# Shaping a nanobody interface on YchF

The surface covered here combines the exposed edge of a β-sheet, a neighboring helix and nearby loops. It belongs to a domain of YchF, a bacterial ribosome-binding ATPase, and the binder is a 122-residue nanobody.

Target sequence: MLGLISFLTAGEPEVRAWTIRRGTHAVDAAGAIHSDIRRGFIRAETVSYDHFREAGNMAKAKEKGWVRLEGKDYVVQDGDMLLFRFNV

Starting nanobody: QVQLQESGGGLVQPGGSLTLSCAASGYTFSTRTMGWFRQAPGKENEGVAAIFLDGSRTTYADSVKGRFTISRDNAKDTVYLRMNSLKPEDTAIYYCASTNYFFGLGDSYDYWGQGTQVTVSS

Here is the predicted structure of the unmutated complex.
Amino acid sequence: MLGLISFLTAGEPEVRAWTIRRGTHAVDAAGAIHSDIRRGFIRAETVSYDHFREAGNMAKAKEKGWVRLEGKDYVVQDGDMLLFRFNV
Amino acid sequence: QVQLQESGGGLVQPGGSLTLSCAASGYTFSTRTMGWFRQAPGKENEGVAAIFLDGSRTTYADSVKGRFTISRDNAKDTVYLRMNSLKPEDTAIYYCASTNYFFGLGDSYDYWGQGTQVTVSS
């Protein structure tokens, strides 16, 4: 709350939450998971919290056209579901 | 060109063990997440296990937890699936696969092997 937000990563079988500061860019959010993901960052496939909750899972969000391709400078929003693509 | 080649399949009795191997070539193995998938007769393809590029994270389908172990040897460009306590329902063609997404058993794998048959029968 005090300047902190969470983003989610979707991996079957589990979704995991990650805490970052408000205003964090997607590339730096990737680094909270692992430095190699920051270093090799290509894109964050992103679904807003509200769209993910309505869709129920990533596959449904994709069918609805709610998955966005966001670059390294995207400012992560609270509750965003992110799937990082990277190459190192 | 990318190549993933599975080996180690075969016929085994219930309760037995097998270790599958997948040899990778044509890309930098240590930079990609690896997974094992299987398809049983008349069923959809399902994720079995996945391992992150440096081995630091693994995940398993609930149906194999405690029985199967995924591992990788980045010096040999090989991923393994050690399968213990095998059951008839583990009978399937097993495929290794590779992705450059962070982790999971989802549909983001883009490099696939040809498969190796595992048959569990008395």

Numbering runs sequentially along each chain rather than following an antibody scheme. Every structure and every effect on binding described here comes from calculation, not experiment.

At the start, the binder's CDR3 pairs with the target strand bearing F84 and F86, CDR2 lies against target H34, I37 and F86, and CDR1 reaches target V88. Each variant adds one mutation to the best design so far, the incumbent, and is compared with it.

## F102L

What happens when leucine replaces the binder's F102, in CDR3?

Result: Predicted affinity decreases sharply. F102 packs against target I33 and I37 while its backbone hydrogen-bonds to target F84. With leucine, the calculation cannot place the binder reliably, so there are no new contacts to compare. The smaller side chain may fill this hydrophobic site too poorly.

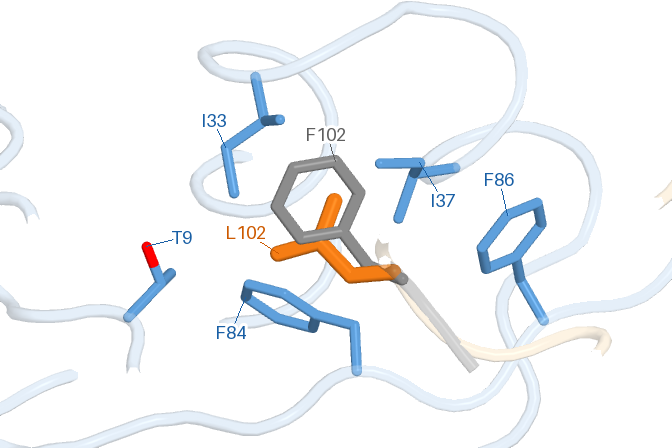
F102L near target I33, I37 and F84, with the old side chain gray, the new one orange and target residues blue. Only one of the repeated predictions is pictured each time, with dashes for its possible hydrogen bonds; the text follows the consensus of the predictions, so the two can differ.

## T31P

How does proline fare at the binder's position 31, in CDR1?

Result: The calculation strongly disfavors it. T31 rests against target V88, whereas the variant has no trustworthy pose. Proline removes a backbone NH and restricts the chain, which may distort CDR1, though no contacts are available to confirm this.

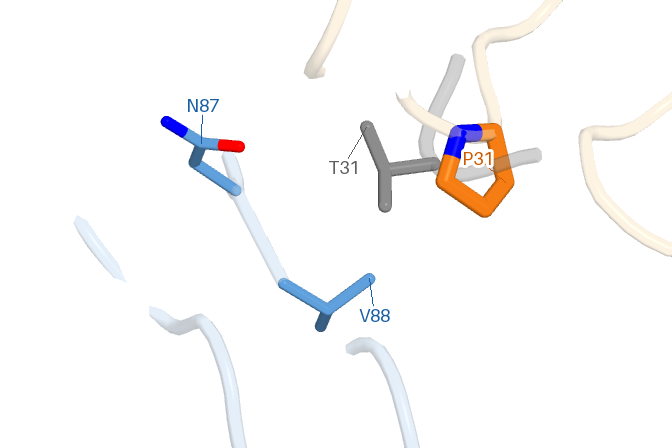
T31P near target N87 and V88, with the variant superimposed on the earlier pose.

## L105Y

What does tyrosine do in place of the binder's L105, in CDR3?

Result: Predicted affinity is much higher, and L105Y joins the incumbent. Leucine only grazes target E12, while tyrosine lies across target A10, G11, E12 and M58. Its broad ring plausibly suits the flat surface offered by alanine and glycine.

Elsewhere, binder D54 gains packing with target H34 and binder T59 with target P13 and E14, while binder N100 stops packing against target R85. Some of the benefit may come from this wider resettling.

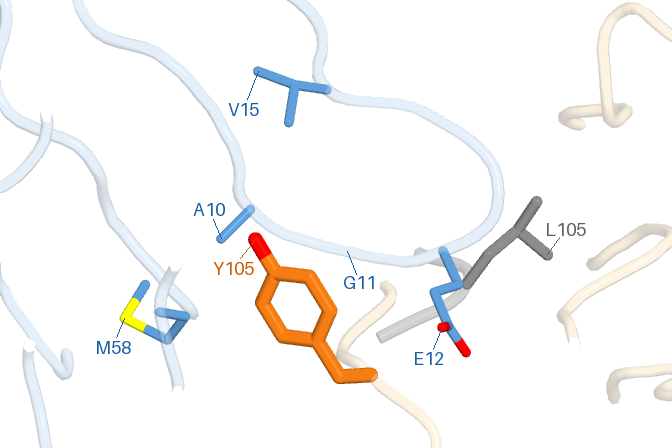
L105Y near target A10, G11, E12 and M58, with the earlier binder superimposed on the variant's pose.

## G106E

What if the binder's next residue, G106, becomes glutamate?

Result: Predicted affinity is essentially unchanged, and glycine stays. Its backbone hydrogen bond to target E12 gives way to a glancing contact. That bond seems to matter little, and the new negative charge brings no evident net penalty.

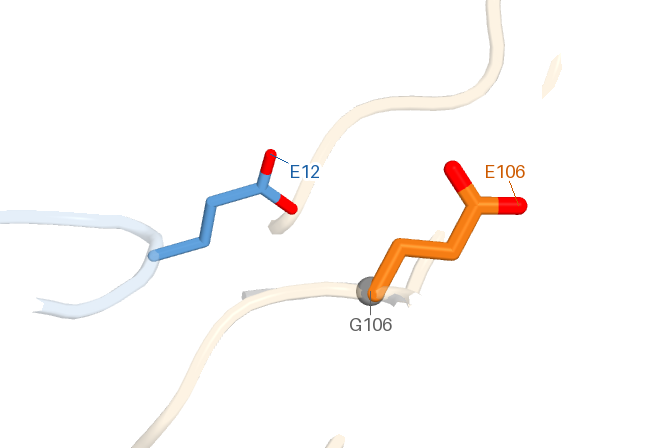
G106E beside target E12.

## G104Q

How does the interface respond to glutamine at the binder's G104, in CDR3?

Result: The modelled interface deteriorates greatly. Glutamine keeps glycine's backbone hydrogen bond to target E12 and adds packing with target L83. Binder F37 and N100 also gain packing, with target E12 and R85 respectively. These gains do not explain the loss; a long polar side chain may be costly to accommodate beside hydrophobic L83.

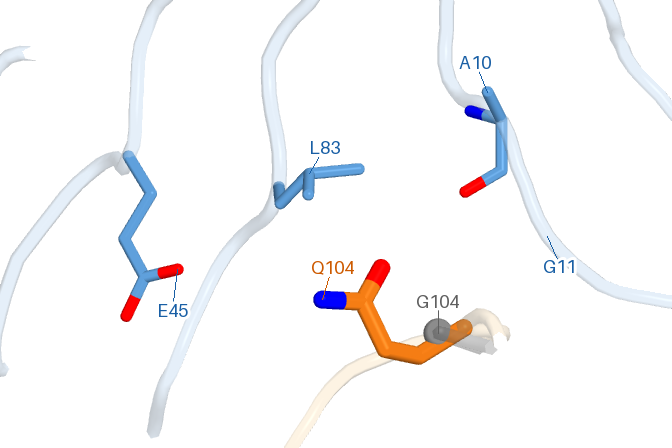
G104Q among target A10, G11, E45 and L83.

## T31H

What follows from histidine at the binder's position 31?

Result: The calculation has no clear preference, so threonine remains. Histidine preserves the packing on target V88 and adds a hydrogen bond to its backbone. At the target's exposed chain end, such a bond may merely replace one with water. Tolerance of histidine also suggests that proline's problem is conformational.

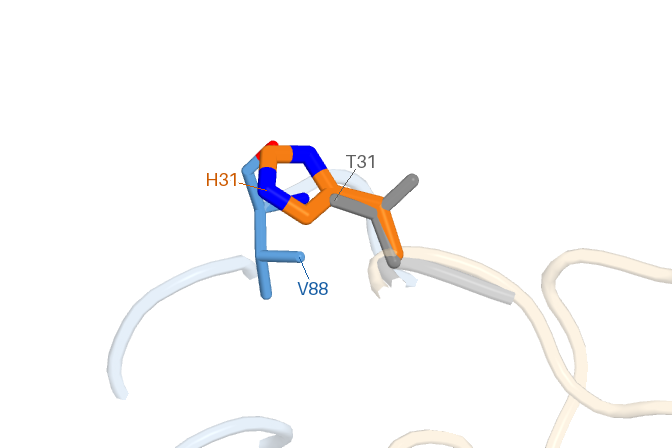
T31H beside target V88.

## Y105P

What is the effect of exchanging the binder's Y105 for proline?

Result: Predicted affinity holds about level, and the incumbent keeps tyrosine. Proline gives up the packing on target A10, G11, E12 and M58 and meets target L83 instead. Binder F103 gains a backbone hydrogen bond with target G11 and binder F37 packs on target E12, while binder D107 loses its salt bridge to target K62.

An aromatic ring is therefore not the only solution here. Proline may compensate by shaping the loop for different contacts.

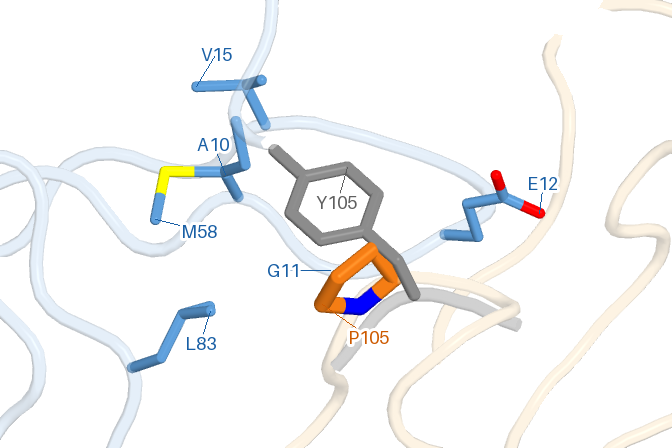
Y105P near target A10, G11, E12, M58 and L83.

## R57F

How does phenylalanine compare with the binder's R57, in CDR2?

Result: The modelled interface is about as good, and arginine is retained. R57 packs on target W18 and hydrogen-bonds to the backbone of target I33, but sits near the like-charged target R16. Phenylalanine removes that repulsion and packs on target W18, I33 and H34. It also forfeits the hydrogen bond, and the salt bridge from binder K65 to target E14 disappears, so gains and losses plausibly cancel.

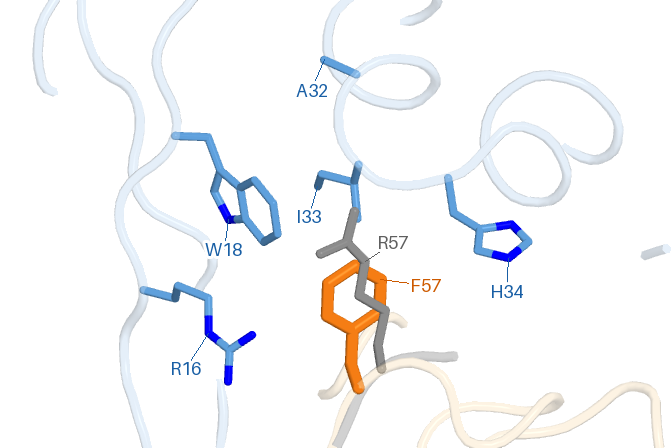
R57F near target R16, W18, I33 and H34.

## F102W

What does tryptophan do at the binder's position 102?

Result: It is expected to hurt considerably. Like phenylalanine in this incumbent, it packs on target T9, W18, I33 and I37 and keeps the backbone bond to target F84. The losses appear in CDR2: binder D54 stops packing on target H34, and binder R57 loses its hold on target W18 and I33. The larger ring may push the neighboring loop away.

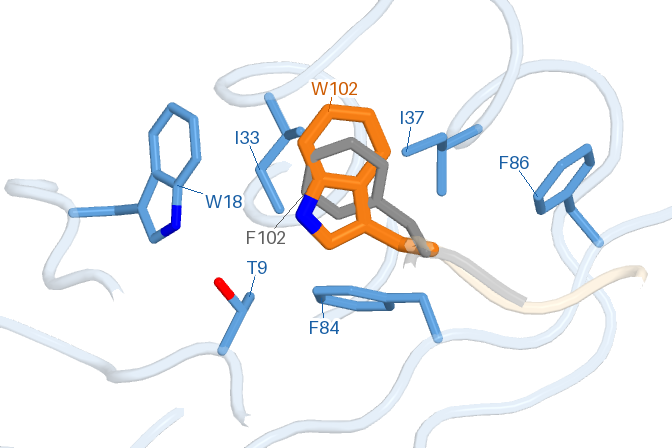
F102W among target T9, W18, I33, I37 and F84.

## L53K

What happens with lysine in place of the binder's L53, in CDR2?

Result: Predicted affinity decreases. Lysine retains leucine's packing on target F86, adds packing and a salt bridge with target D36, and both touches target V88 and hydrogen-bonds to its backbone. Binder F37 also meets target E12. The contacts alone do not account for the decline, but stripping water from a charge beside an aromatic surface may cost more than these bonds repay.

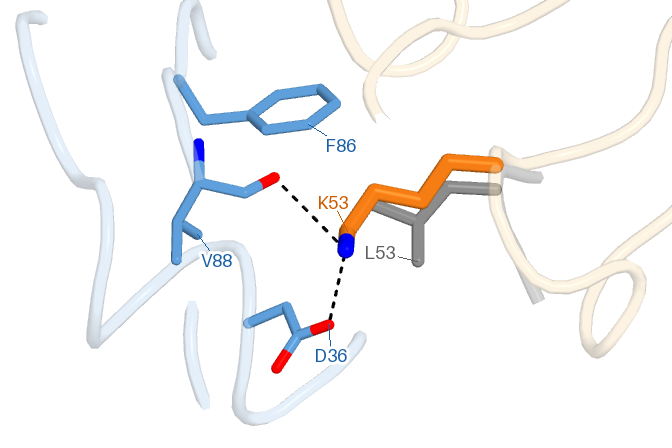
L53K near target D36, F86 and V88.

## Y101E

How does glutamate fare at the binder's Y101, in CDR3?

Result: Predicted affinity is far lower. Tyrosine hydrogen-bonds to target R43 and E45 and packs on target E45, L83 and R85. Glutamate packs on target L83, F84 and R85 and forms a salt bridge with R85, but loses tyrosine's hydrogen bonds and brings negative charge close to target E45.

New packing by binder F37 and N100 does not make up the difference. This patch of mixed charges appears better suited to a neutral ring with a hydroxyl.

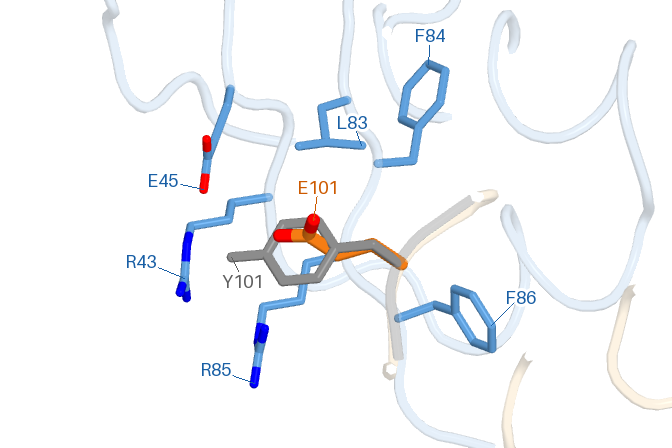
Y101E near target R43, E45, L83 and R85.

## G106D

What does aspartate do at the binder's position 106?

Result: The calculation shows no appreciable change, and glycine again stays. The backbone bond to target E12 disappears, and aspartate makes no lasting contact with the target. As with glutamate, this suggests that the position contributes little.

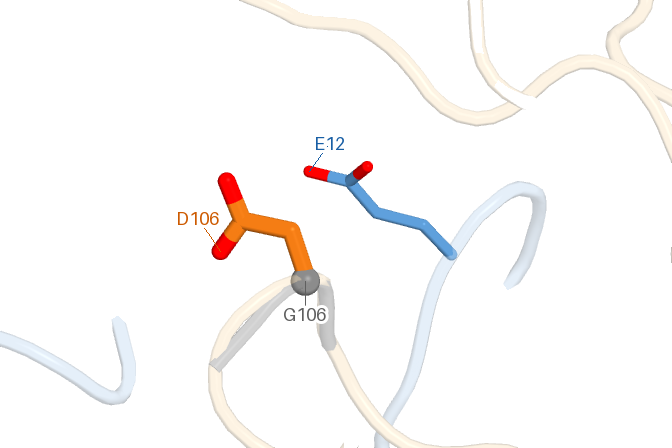
G106D beside target E12.

## G104P

What if the binder's G104 becomes proline?

Result: The modelled interface improves, and G104P joins L105Y in the incumbent. Glycine's backbone bond with target E12 is lost, and proline packs on target L83. Binder K65 also loses its salt bridge to target E14, and binder F102 its packing on target T9.

Glutamine reaches L83 too, so that contact alone cannot explain the gain. Proline is compact and nonpolar, and it may also hold the loop in a suitable shape.

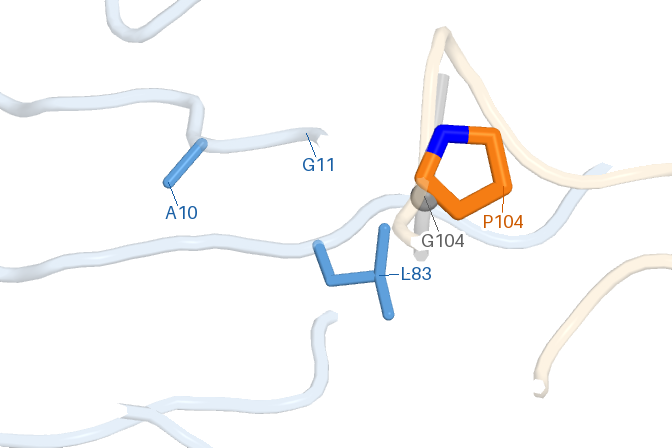
G104P near target A10, G11 and L83.

## D107G

What is the effect of trimming the binder's D107, in CDR3, to glycine?

Result: Predicted affinity hardly moves, so aspartate is kept. The salt bridge to target K62 vanishes, and glycine makes no steady contact. Binder Y105 shifts from target A10 and G11 toward target A59 and L83. Either the salt bridge is worth little or the repacking offsets its loss.

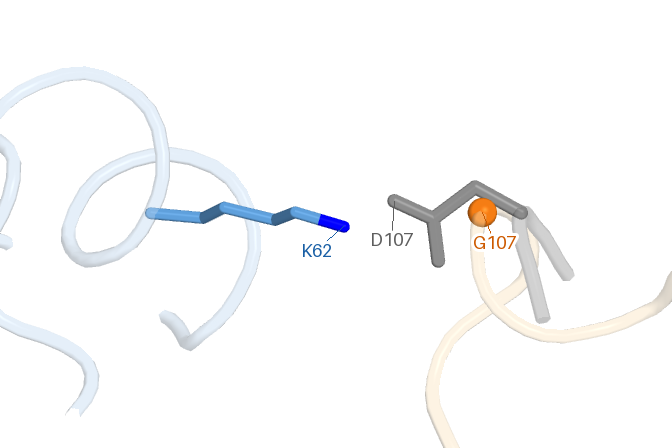
D107G beside target K62.

## S56L

How does leucine compare with the binder's S56, in CDR2?

Result: The calculation disfavors it. Serine hydrogen-bonds to target H34, whereas leucine finds no stable partner. Binder D54 no longer sits close to the like-charged target D36, but this relief is not enough. The small hydroxyl probably helps seat CDR2 against the histidine.

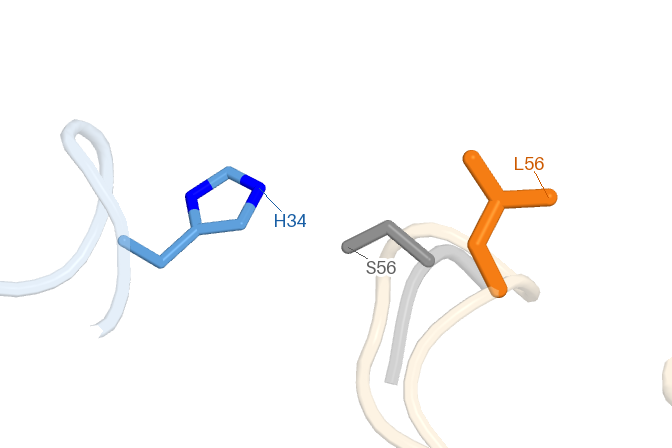
S56L beside target H34.

## R32Y

What follows when the binder's R32, in CDR1, becomes tyrosine?

Result: Predicted affinity is lower. Neither residue makes steady contact with the target, and the only new interaction is a salt bridge from binder D110 to target R85. The contacts leave this result unexplained; an indirect effect on the binder's loops is possible.

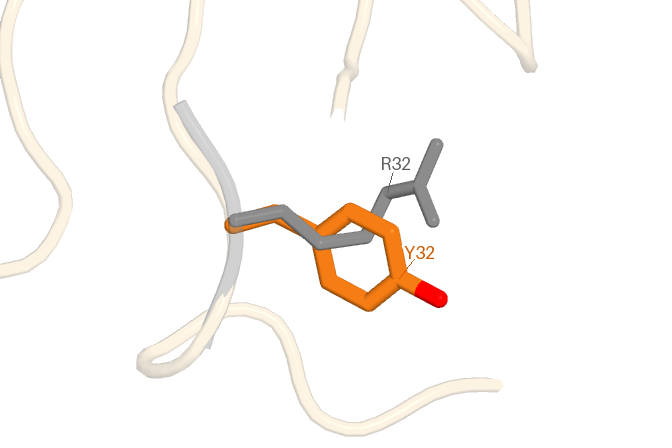
R32Y, with no target residue near enough to be drawn.

## F102L with P104 and Y105

How does leucine at the binder's position 102 behave in the present incumbent?

Result: Predicted affinity falls steeply, as it does in the starting design. This time there is a pose to inspect. Leucine keeps the backbone bond to target F84 and the packing on target I33 and I37, but no longer reaches target W18. Binder K65 regains its salt bridge to target E14 without rescuing the variant. With leucine apparently too small and tryptophan too large, the site seems closely matched to phenylalanine.

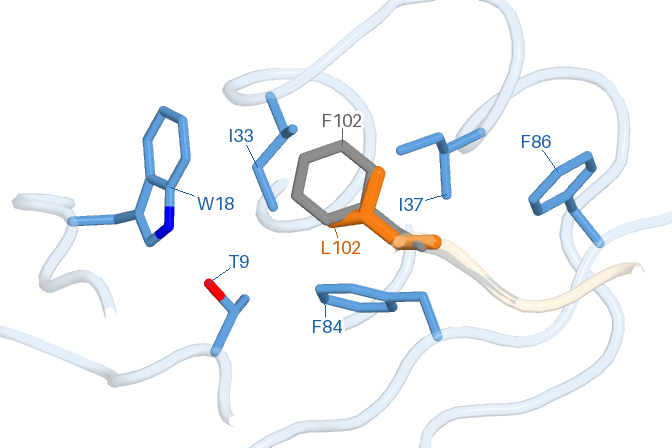
F102L among target T9, W18, I33, I37 and F84.

## What this surface asks of a binder

The best design overall carries L105Y and G104P. Its interface is modelled with confidence, and its predicted affinity is far higher than that of the start.

Final nanobody: QVQLQESGGGLVQPGGSLTLSCAASGYTFSTRTMGWFRQAPGKENEGVAAIFLDGSRTTYADSVKGRFTISRDNAKDTVYLRMNSLKPEDTAIYYCASTNYFFPYGDSYDYWGQGTQVTVSS

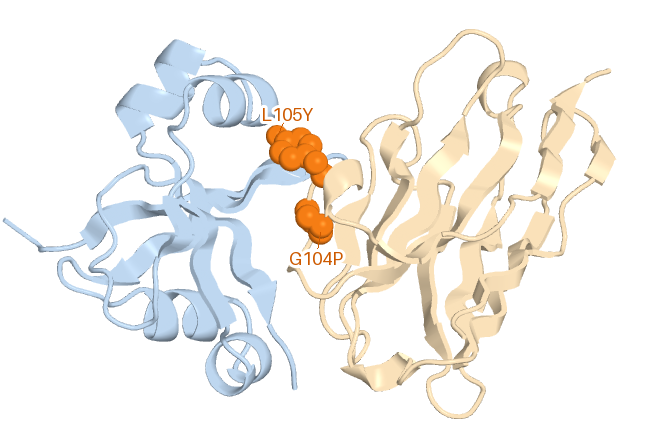
The whole final complex, with the target pale blue, the binder pale orange and the side chains that differ from the start as orange spheres.

The predictions favor an interface built around CDR3, with the backbones of binder N100 and F102 bonded to target F86 and F84. They favor phenylalanine at binder 102, against target W18, I33 and I37, and tyrosine at 101, bonded to target R43 and E45. Proline is preferred at binder 104, beside target L83. At 105, tyrosine covers target A10 through E12 and M58, although proline does about as well when 104 is glycine.

In CDR2, the calculation prefers hydrophobic leucine at binder 53, against target F86, and small, polar serine at 56, beside target H34. Binder positions 57, 106 and 107 tolerate the mutations tried, and 31 accepts histidine.

The predictions argue against resizing binder F102, placing lysine at 53 or glutamate at 101, and introducing glutamine at 104, leucine at 56, proline at 31 or tyrosine at 32. On this surface they favor a close fit and a suitable loop shape over additional salt bridges.